# A minibinder against ribosomal protein bS6

The starting design was a minibinder of 75 residues that laid its β-strands against the strands and neighbouring loops of its target, small ribosomal subunit protein bS6 from Bacillota. All structures and effects on binding described here were computed predictions, and none was measured in a laboratory.

Target sequence: MAQYELMYILKPDLGDEALQEDIEKFSQMIQTAGGAVEKTDKWGRRKLAYEIQGYTEGFYVVVNFTGSGDIANEITRILRINDDVIRSIVVRLDD

Starting binder sequence: QRYIRLYGAAVVVEPAKDKNGEEMYEFFIRQDGKWLIYPRLKKELLSDDFEFDPKYKLSDEVKEAILEFIEELKQ

The predicted pose of the binder on its target:
Amino acid sequence: MAQYELMYILKPDLGDEALQEDIEKFSQMIQTAGGAVEKTDKWGRRKLAYEIQGYTEGFYVVVNFTGSGDIANEITRILRINDDVIRSIVVRLDD
Amino acid sequence: QRYIRLYGAAVVVEPAKDKNGEEMYEFFIRQDGKWLIYPRLKKELLSDDFEFDPKYKLSDEVKEAILEFIEELKQ
């Protein structure tokens, strides 16, 4: 088991209910796979470094979780194919 | 996707294309507990006069990791 940090960016024009549903869904996916979500930090709408997919800002979410590398790989895969997600990255912190 | 970790900072490099189809890289950088995306064209990284964009205020550790990646691109 290792400590990970997931950062993902949601489309900024999602409604607040849709944002919360996505955040809960991805947290549940981590937990269902056997991980432990330590913290979810909603950084809110922030300017992007450059225009991505026509967006100049995104809704940033940072999740700290403990789990296996398999969980980190699976959440990465899921986020990359989700239409609401502009970008996503997972890094291992305790290495 | 490429993960580079140096002394409490992390850099993940992903290939991408800009809006005109040019090859580029996105450097996903975690430093000082914060995330940023640092985009650079491949041709810029390979240029003899490459310089880091000071707007992004990259730490020396992050700059070193990116320079190592650039050296690998040149191979």

The binder's Trp35 lay against target Met7, Trp43, Ile89 and Val91 and hydrogen-bonded to target Glu5, while binder Val12 and Phe28 also met target Ile89. Binder Glu14, Glu26 and Arg30 formed salt bridges with target Arg80, Arg87 and Glu5, respectively. Binder Met24, Glu26 and Pro39 gathered around the target's loop residue Tyr50, and binder Tyr3 and Arg5 hydrogen-bonded to the backbone near the target's C-terminus.

Each design was compared with its parent, the best design up to that point.

## 1. K34L

The predicted verdict on K34L was a gain in binding. Binder Lys34, on the fourth strand, had rested against target Trp43, and leucine kept that contact. An uncharged aliphatic side chain may have suited the indole surface better, although no new interaction appeared. This design became the parent.

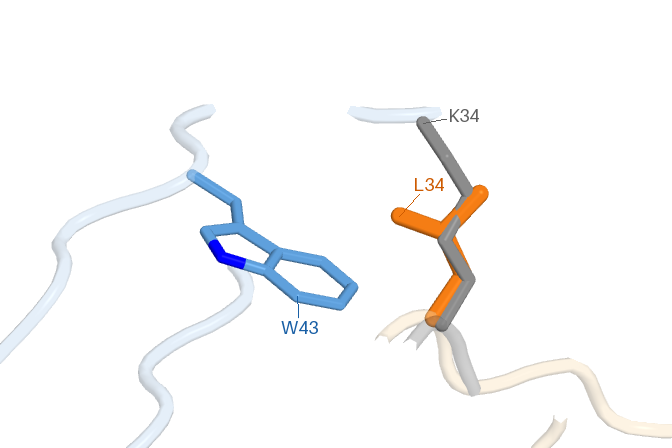
K34L beside target Trp43, with the old side chain in gray, the new one in orange and the target in blue. These views use one predicted model apiece and draw its polar contacts as dashes; the description keeps to bonds found in a majority of the models.

## 2. M24I

M24I moved predicted binding in neither direction. At this position on the binder's third strand, methionine and isoleucine both lay against target Tyr50, suggesting that either medium-sized hydrophobic side chain could serve the ring. The parent was retained.

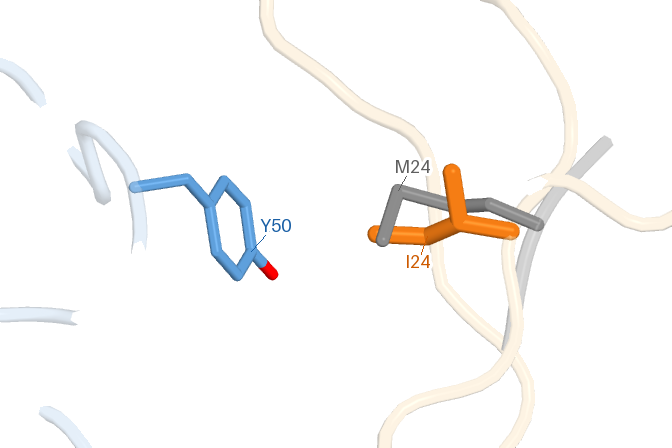
M24I beside target Tyr50.

## 3. Y3D/R5Q/L34R/I37K

When Y3D/R5Q/L34R/I37K was tried, modelled binding dropped sharply, and the binder could not be placed reliably. In the parent, Tyr3 and Arg5 no longer held steady contacts, Leu34 met target Trp43, and Ile37 grazed target Ile9, Ala49, Tyr60 and Arg87. A lysine near that largely nonpolar patch and its arginine could have been costly, but no substitution was tested separately. None was kept.

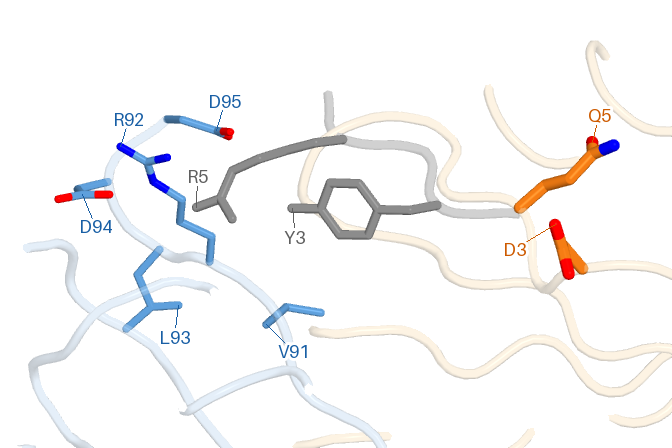
R5Q and Y3D laid onto the parent's pose, with target Val91, Arg92, Leu93, Asp94 and Asp95.

## 4. A9G

For the A9G variant, the computed affinity held about steady. Binder Ala9, on the second strand, had no persistent contact with the target, and neither did glycine. Its methyl group appeared dispensable in this parent, which stayed unchanged.

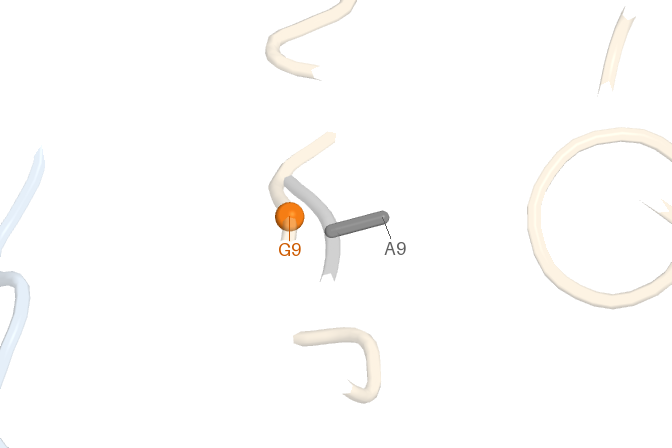
A9G, with no target residue close enough to be drawn.

## 5. E26Y

Introduced into the binder, E26Y severely compromised the predicted affinity. Glu26, on the binder's third strand, had packed against and hydrogen-bonded to target Tyr50 while forming a salt bridge with target Arg87. With tyrosine, no dependable binding arrangement emerged. Loss of the negative charge facing the arginine was a plausible cause, perhaps compounded by the ring's bulk, and the substitution was discarded.

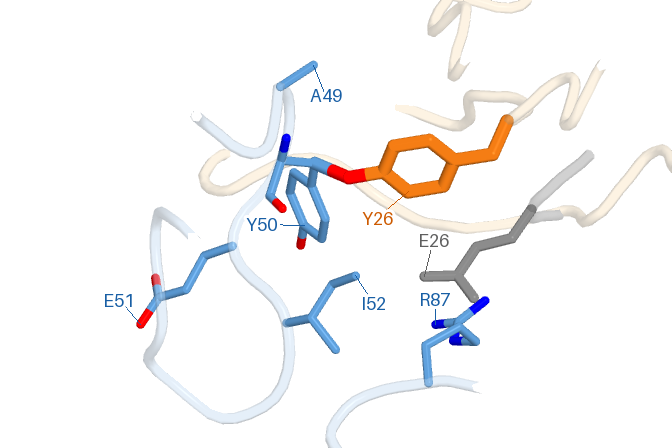
E26Y among target Ala49, Tyr50, Glu51, Ile52 and Arg87.

## 6. M24W

Calculations indicated that M24W disfavored complex formation. Binder Met24 had lain against target Tyr50, whereas tryptophan found no lasting partner. Binder Arg5 gained packing and a backbone hydrogen bond with target Asp94, evidently without making up the difference. Since isoleucine had been tolerated, the indole was probably too large or too rigid for the site. The parent stood.

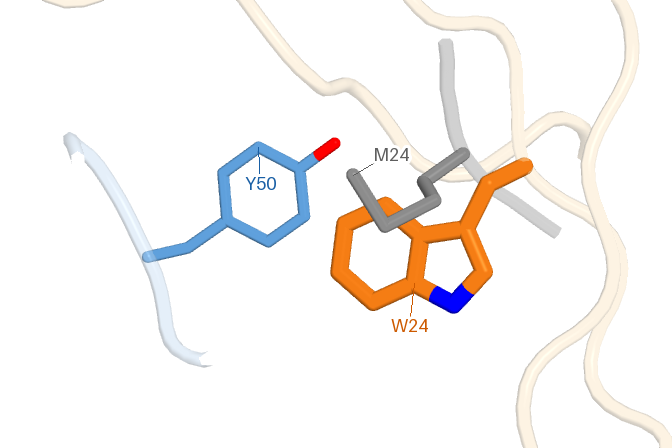
M24W beside target Tyr50.

## 7. E26W

The computed verdict on E26W was a large loss. The position of the binder became uncertain, leaving no reliable counterpart to the glutamate's contacts with target Tyr50 and Arg87. Like tyrosine, tryptophan offered aromatic surface in place of a carboxylate, and this appeared a poor exchange even beside a target ring. Binder Glu26 was retained.

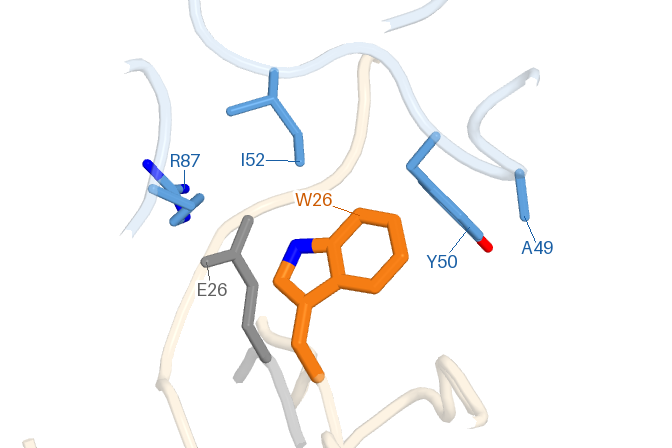
E26W among target Ala49, Tyr50, Ile52 and Arg87.

## 8. V11L

Predicted binding showed no clear shift with V11L. Neither valine nor leucine at this position on the binder's second strand engaged the target steadily, so the extra carbon presumably had little to contribute. The substitution was not carried forward.

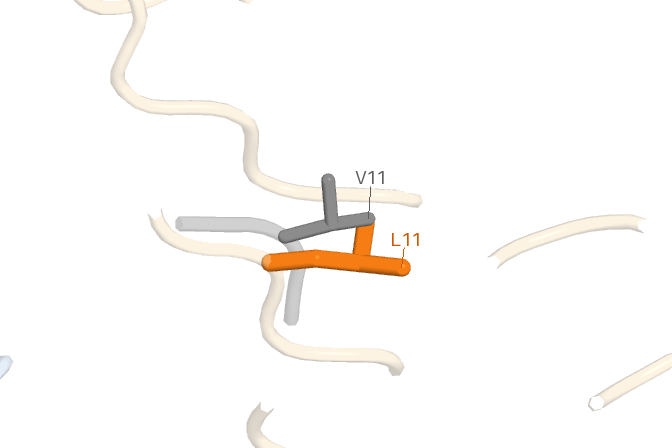
V11L, with no target residue near enough to be shown.

## 9. E26Q

E26Q was tried, and modelled binding fell steeply. Where binder Glu26 had engaged target Tyr50 and Arg87, the glutamine variant gave no trustworthy complex and was set aside. Glutamine is nearly the same size and can still form hydrogen bonds, but it has no charge. Bulk alone therefore could not explain the losses at this position, and the missing salt bridge to target Arg87 was the likeliest common cause.

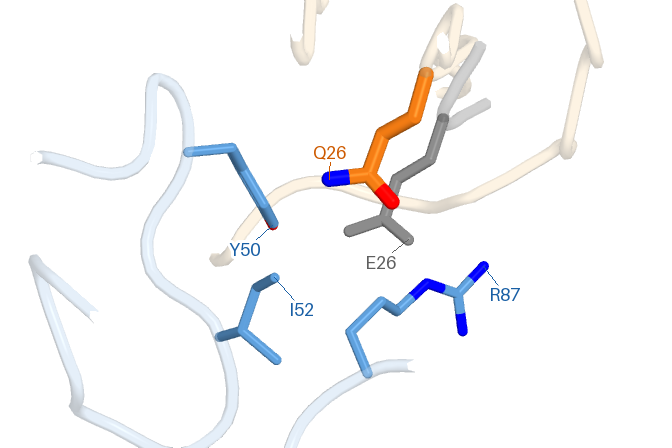
E26Q with target Tyr50, Ile52 and Arg87.

## 10. Y3E/R5K/A10N/M24I

For the Y3E/R5K/A10N/M24I variant, the predicted affinity improved. Binder positions 3, 5 and 10 lacked steady target contacts both before and after, and Ile24 took over methionine's contact with target Tyr50. The contacts thus did not explain the gain. M24I alone had been neutral, which pointed to the other substitutions or to the combination. All four passed into the new parent.

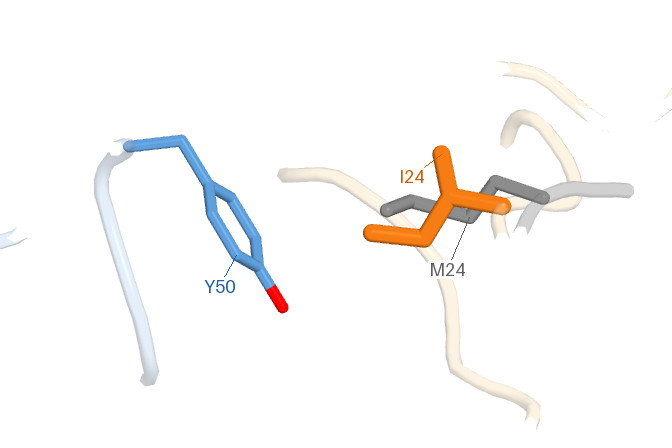
M24I, one of this design's substitutions, beside target Tyr50.

## 11. V12L

Placed in the new parent, V12L gave a much weaker expected affinity. Val12, on the binder's second strand, had sat against target Ile89, but with leucine the binder found no well-defined seat. Valine is short, β-branched and well suited to strands, and the longer leucine may have crowded a closely fitted surface. Valine was kept.

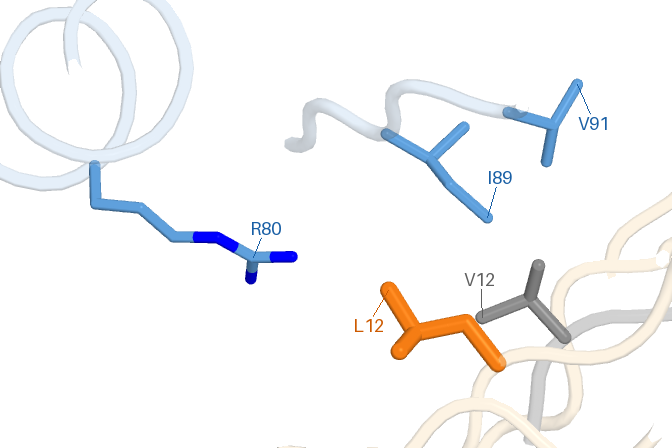
V12L with target Arg80, Ile89 and Val91.

## 12. F28I

Calculations indicated that F28I strongly disfavored complex formation. From the binder's third strand, Phe28 had spanned target Met7, Arg87 and Ile89, whereas the isoleucine variant could not be positioned with confidence. Hydrophobicity alone seemed insufficient, since a flat ring can cover aliphatic groups and lie along an arginine in a way that a smaller, branched side chain cannot. The parent was unchanged.

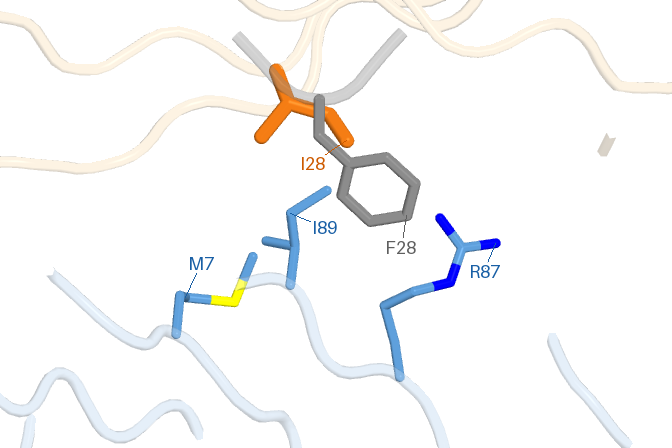
F28I with target Met7, Arg87 and Ile89.

## 13. A9G

Assessed again in the current parent, A9G drew a predicted verdict of loss. Binder Ala9 now touched target Val91, and glycine gave up that contact. Binder Ile4 also left target Arg80, while binder Arg2 moved away from the like charge of target Arg87. The contrast with design 4 suggested that the methyl group mattered once it had a surface to rest on. Alanine stayed.

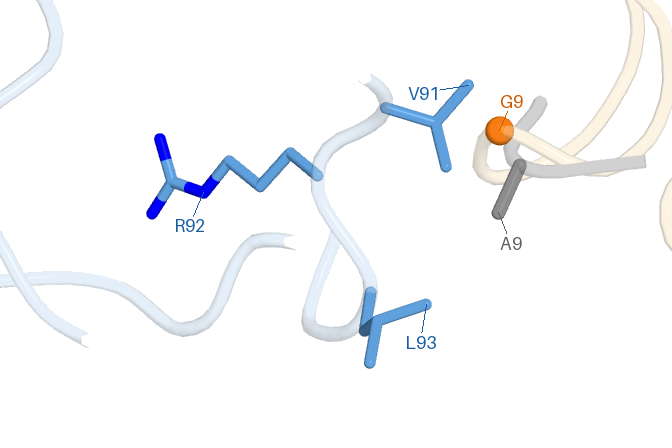
A9G with target Val91, Arg92 and Leu93.

## 14. R30M

With R30M, the direction of predicted binding was downward. Arg30, on the binder's third strand, had formed a salt bridge with target Glu5 and packed against both that residue and target Leu93. Methionine only brushed the glutamate. Elsewhere, binder Tyr56 met target Ala49, and binder Arg2 and Ile4 drew away from target Arg87 and Arg80, respectively. A long neutral side chain apparently could not replace the charge pair and its packing, and the substitution was dropped.

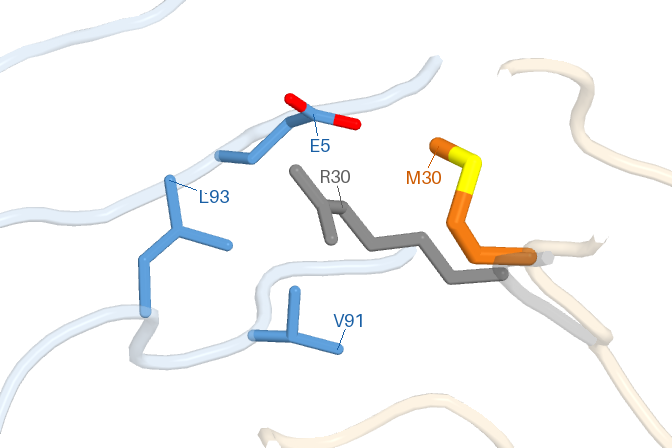
R30M with target Glu5, Val91 and Leu93.

## 15. A9G/L34E/L36I/V62T

When A9G/L34E/L36I/V62T was tried, modelled binding dropped far below the parent's. Binder position 34 exchanged its contact with target Trp43 for a salt bridge to target Arg46, and position 9 again lost target Val91. Binder positions 36 and 62 had no steady target contact in either form. Binder Ile4 left target Arg80, and binder Arg2 now lay near that like charge instead of target Arg87.

A9G had been unfavorable alone in this parent, but the larger loss could not be apportioned. The new salt bridge did not rescue the combination, which was discarded.

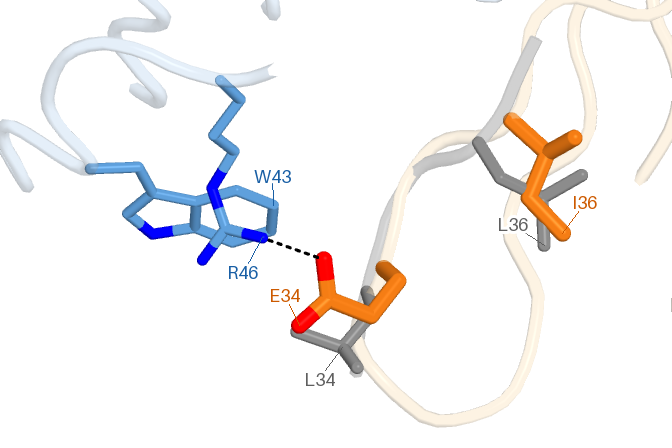
L34E and L36I with target Trp43 and Arg46.

## 16. A16W/R30Y/I37Y/P39V

For the A16W/R30Y/I37Y/P39V variant, the computed affinity declined greatly, and no convincing complex formed. In the parent, Arg30 had paired with target Glu5, and Pro39 had rested on target Ala49 and Tyr50. Binder Ala16 had only skimmed target Tyr50 and Arg87, as binder Ile37 had skimmed target Ile9, Ala49 and Tyr60. The lost charge, crowding by the new rings or the removal of proline could each have contributed. The parent was kept.

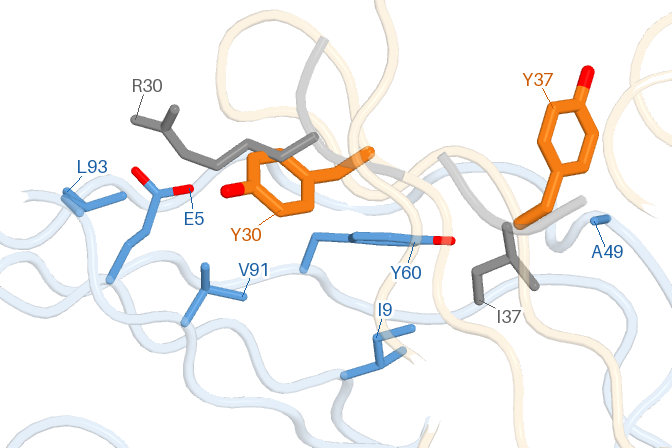
R30Y and I37Y with target Glu5, Ile9, Ala49, Tyr60, Val91 and Leu93.

## 17. L6F/E14W/E26R/R30Y

Introduced together, L6F/E14W/E26R/R30Y left the predicted affinity badly compromised and the binding mode unresolved. Binder Leu6 had made only glancing contact with target Val91, but the other substitutions removed the salt-bridge partners of target Arg80, Arg87 and Glu5. E26R also put a positive charge where the target presented one. The result agreed with the earlier losses at binder positions 26 and 30, without isolating the role of position 6 or 14. Nothing was carried forward.

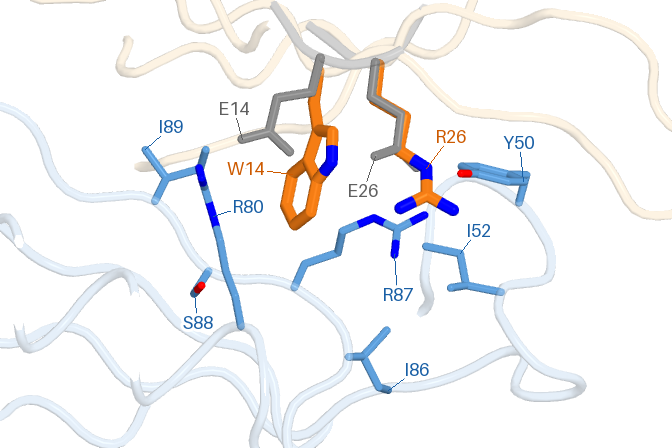
E14W and E26R laid onto the parent's pose, with target residues including Tyr50, Arg80, Arg87 and Ile89.

## 18. Q1S

Calculations indicated that Q1S favored complex formation. Neither residue at the binder's N-terminus contacted the target steadily, so the effect appeared indirect. Binder Lys5 gained a hydrogen bond to the backbone of target Arg92, and binder Asn10 and Glu14 settled against target Val91 and Ile89, respectively. Binder Arg2 moved clear of target Arg87, while binder Ile4 and Leu34 lost their contacts with target Arg80 and Trp43. A small reseating may have accounted for the gain, although the contacts did not show why serine would cause it. The substitution was kept.

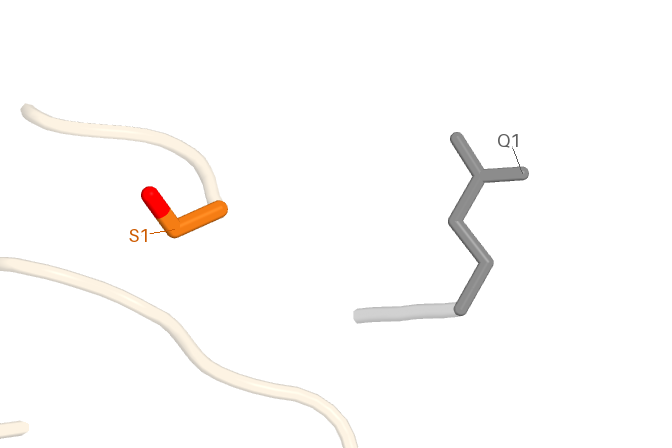
Q1S, with the old binder laid onto the new pose and no target residue close enough to be drawn.

## What the predictions favored against bS6

Design 18 was the best overall, carrying Q1S/Y3E/R5K/A10N/M24I/K34L. It was predicted to bind far better than the starting design, through a confidently modelled interface.

Final binder sequence: SREIKLYGANVVVEPAKDKNGEEIYEFFIRQDGLWLIYPRLKKELLSDDFEFDPKYKLSDEVKEAILEFIEELKQ

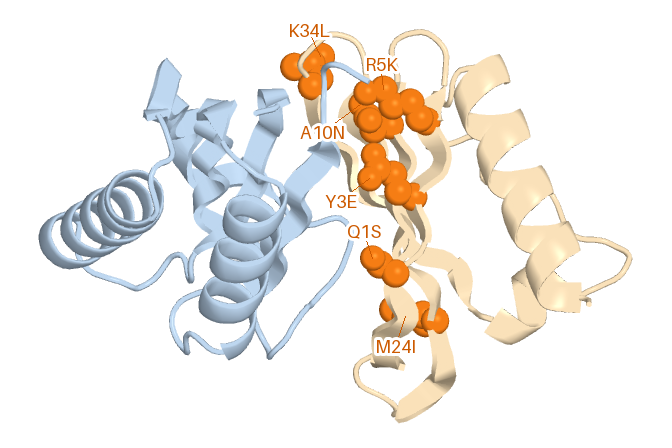
The final complex, with the target in pale blue, the binder in pale orange and the side chains that differ from the start as orange spheres.

The predictions favored a closely fitted nonpolar centre over the target's strands. On the binder, this meant a compact valine at position 12 against target Ile89 and an aromatic ring at 28 across target Met7, Arg87 and Ile89. Binder Trp35, never varied, covered target Met7, Trp43, Ile89 and Val91. Target Tyr50 was best served by a medium-sized hydrophobic residue at binder position 24, with binder Pro39 alongside. Leucine was preferred to lysine at binder position 34, although its contact did not persist.

Around that centre, the predictions favored complementary charges, most clearly binder Glu26 opposite target Arg87, followed by binder Arg30 opposite target Glu5. Binder Glu14, Lys5 and Lys19 also paired with target Arg80, Asp95 and Glu51, respectively, though none was tested alone.

By these predictions, the changes to avoid in the binder were neutralizing position 26 or 30, lengthening Val12, replacing the ring of Phe28, placing tryptophan at 24, and trimming Ala9 when it touched the target. The designs that improved left the central packing and charge pairs intact and varied the residues around them.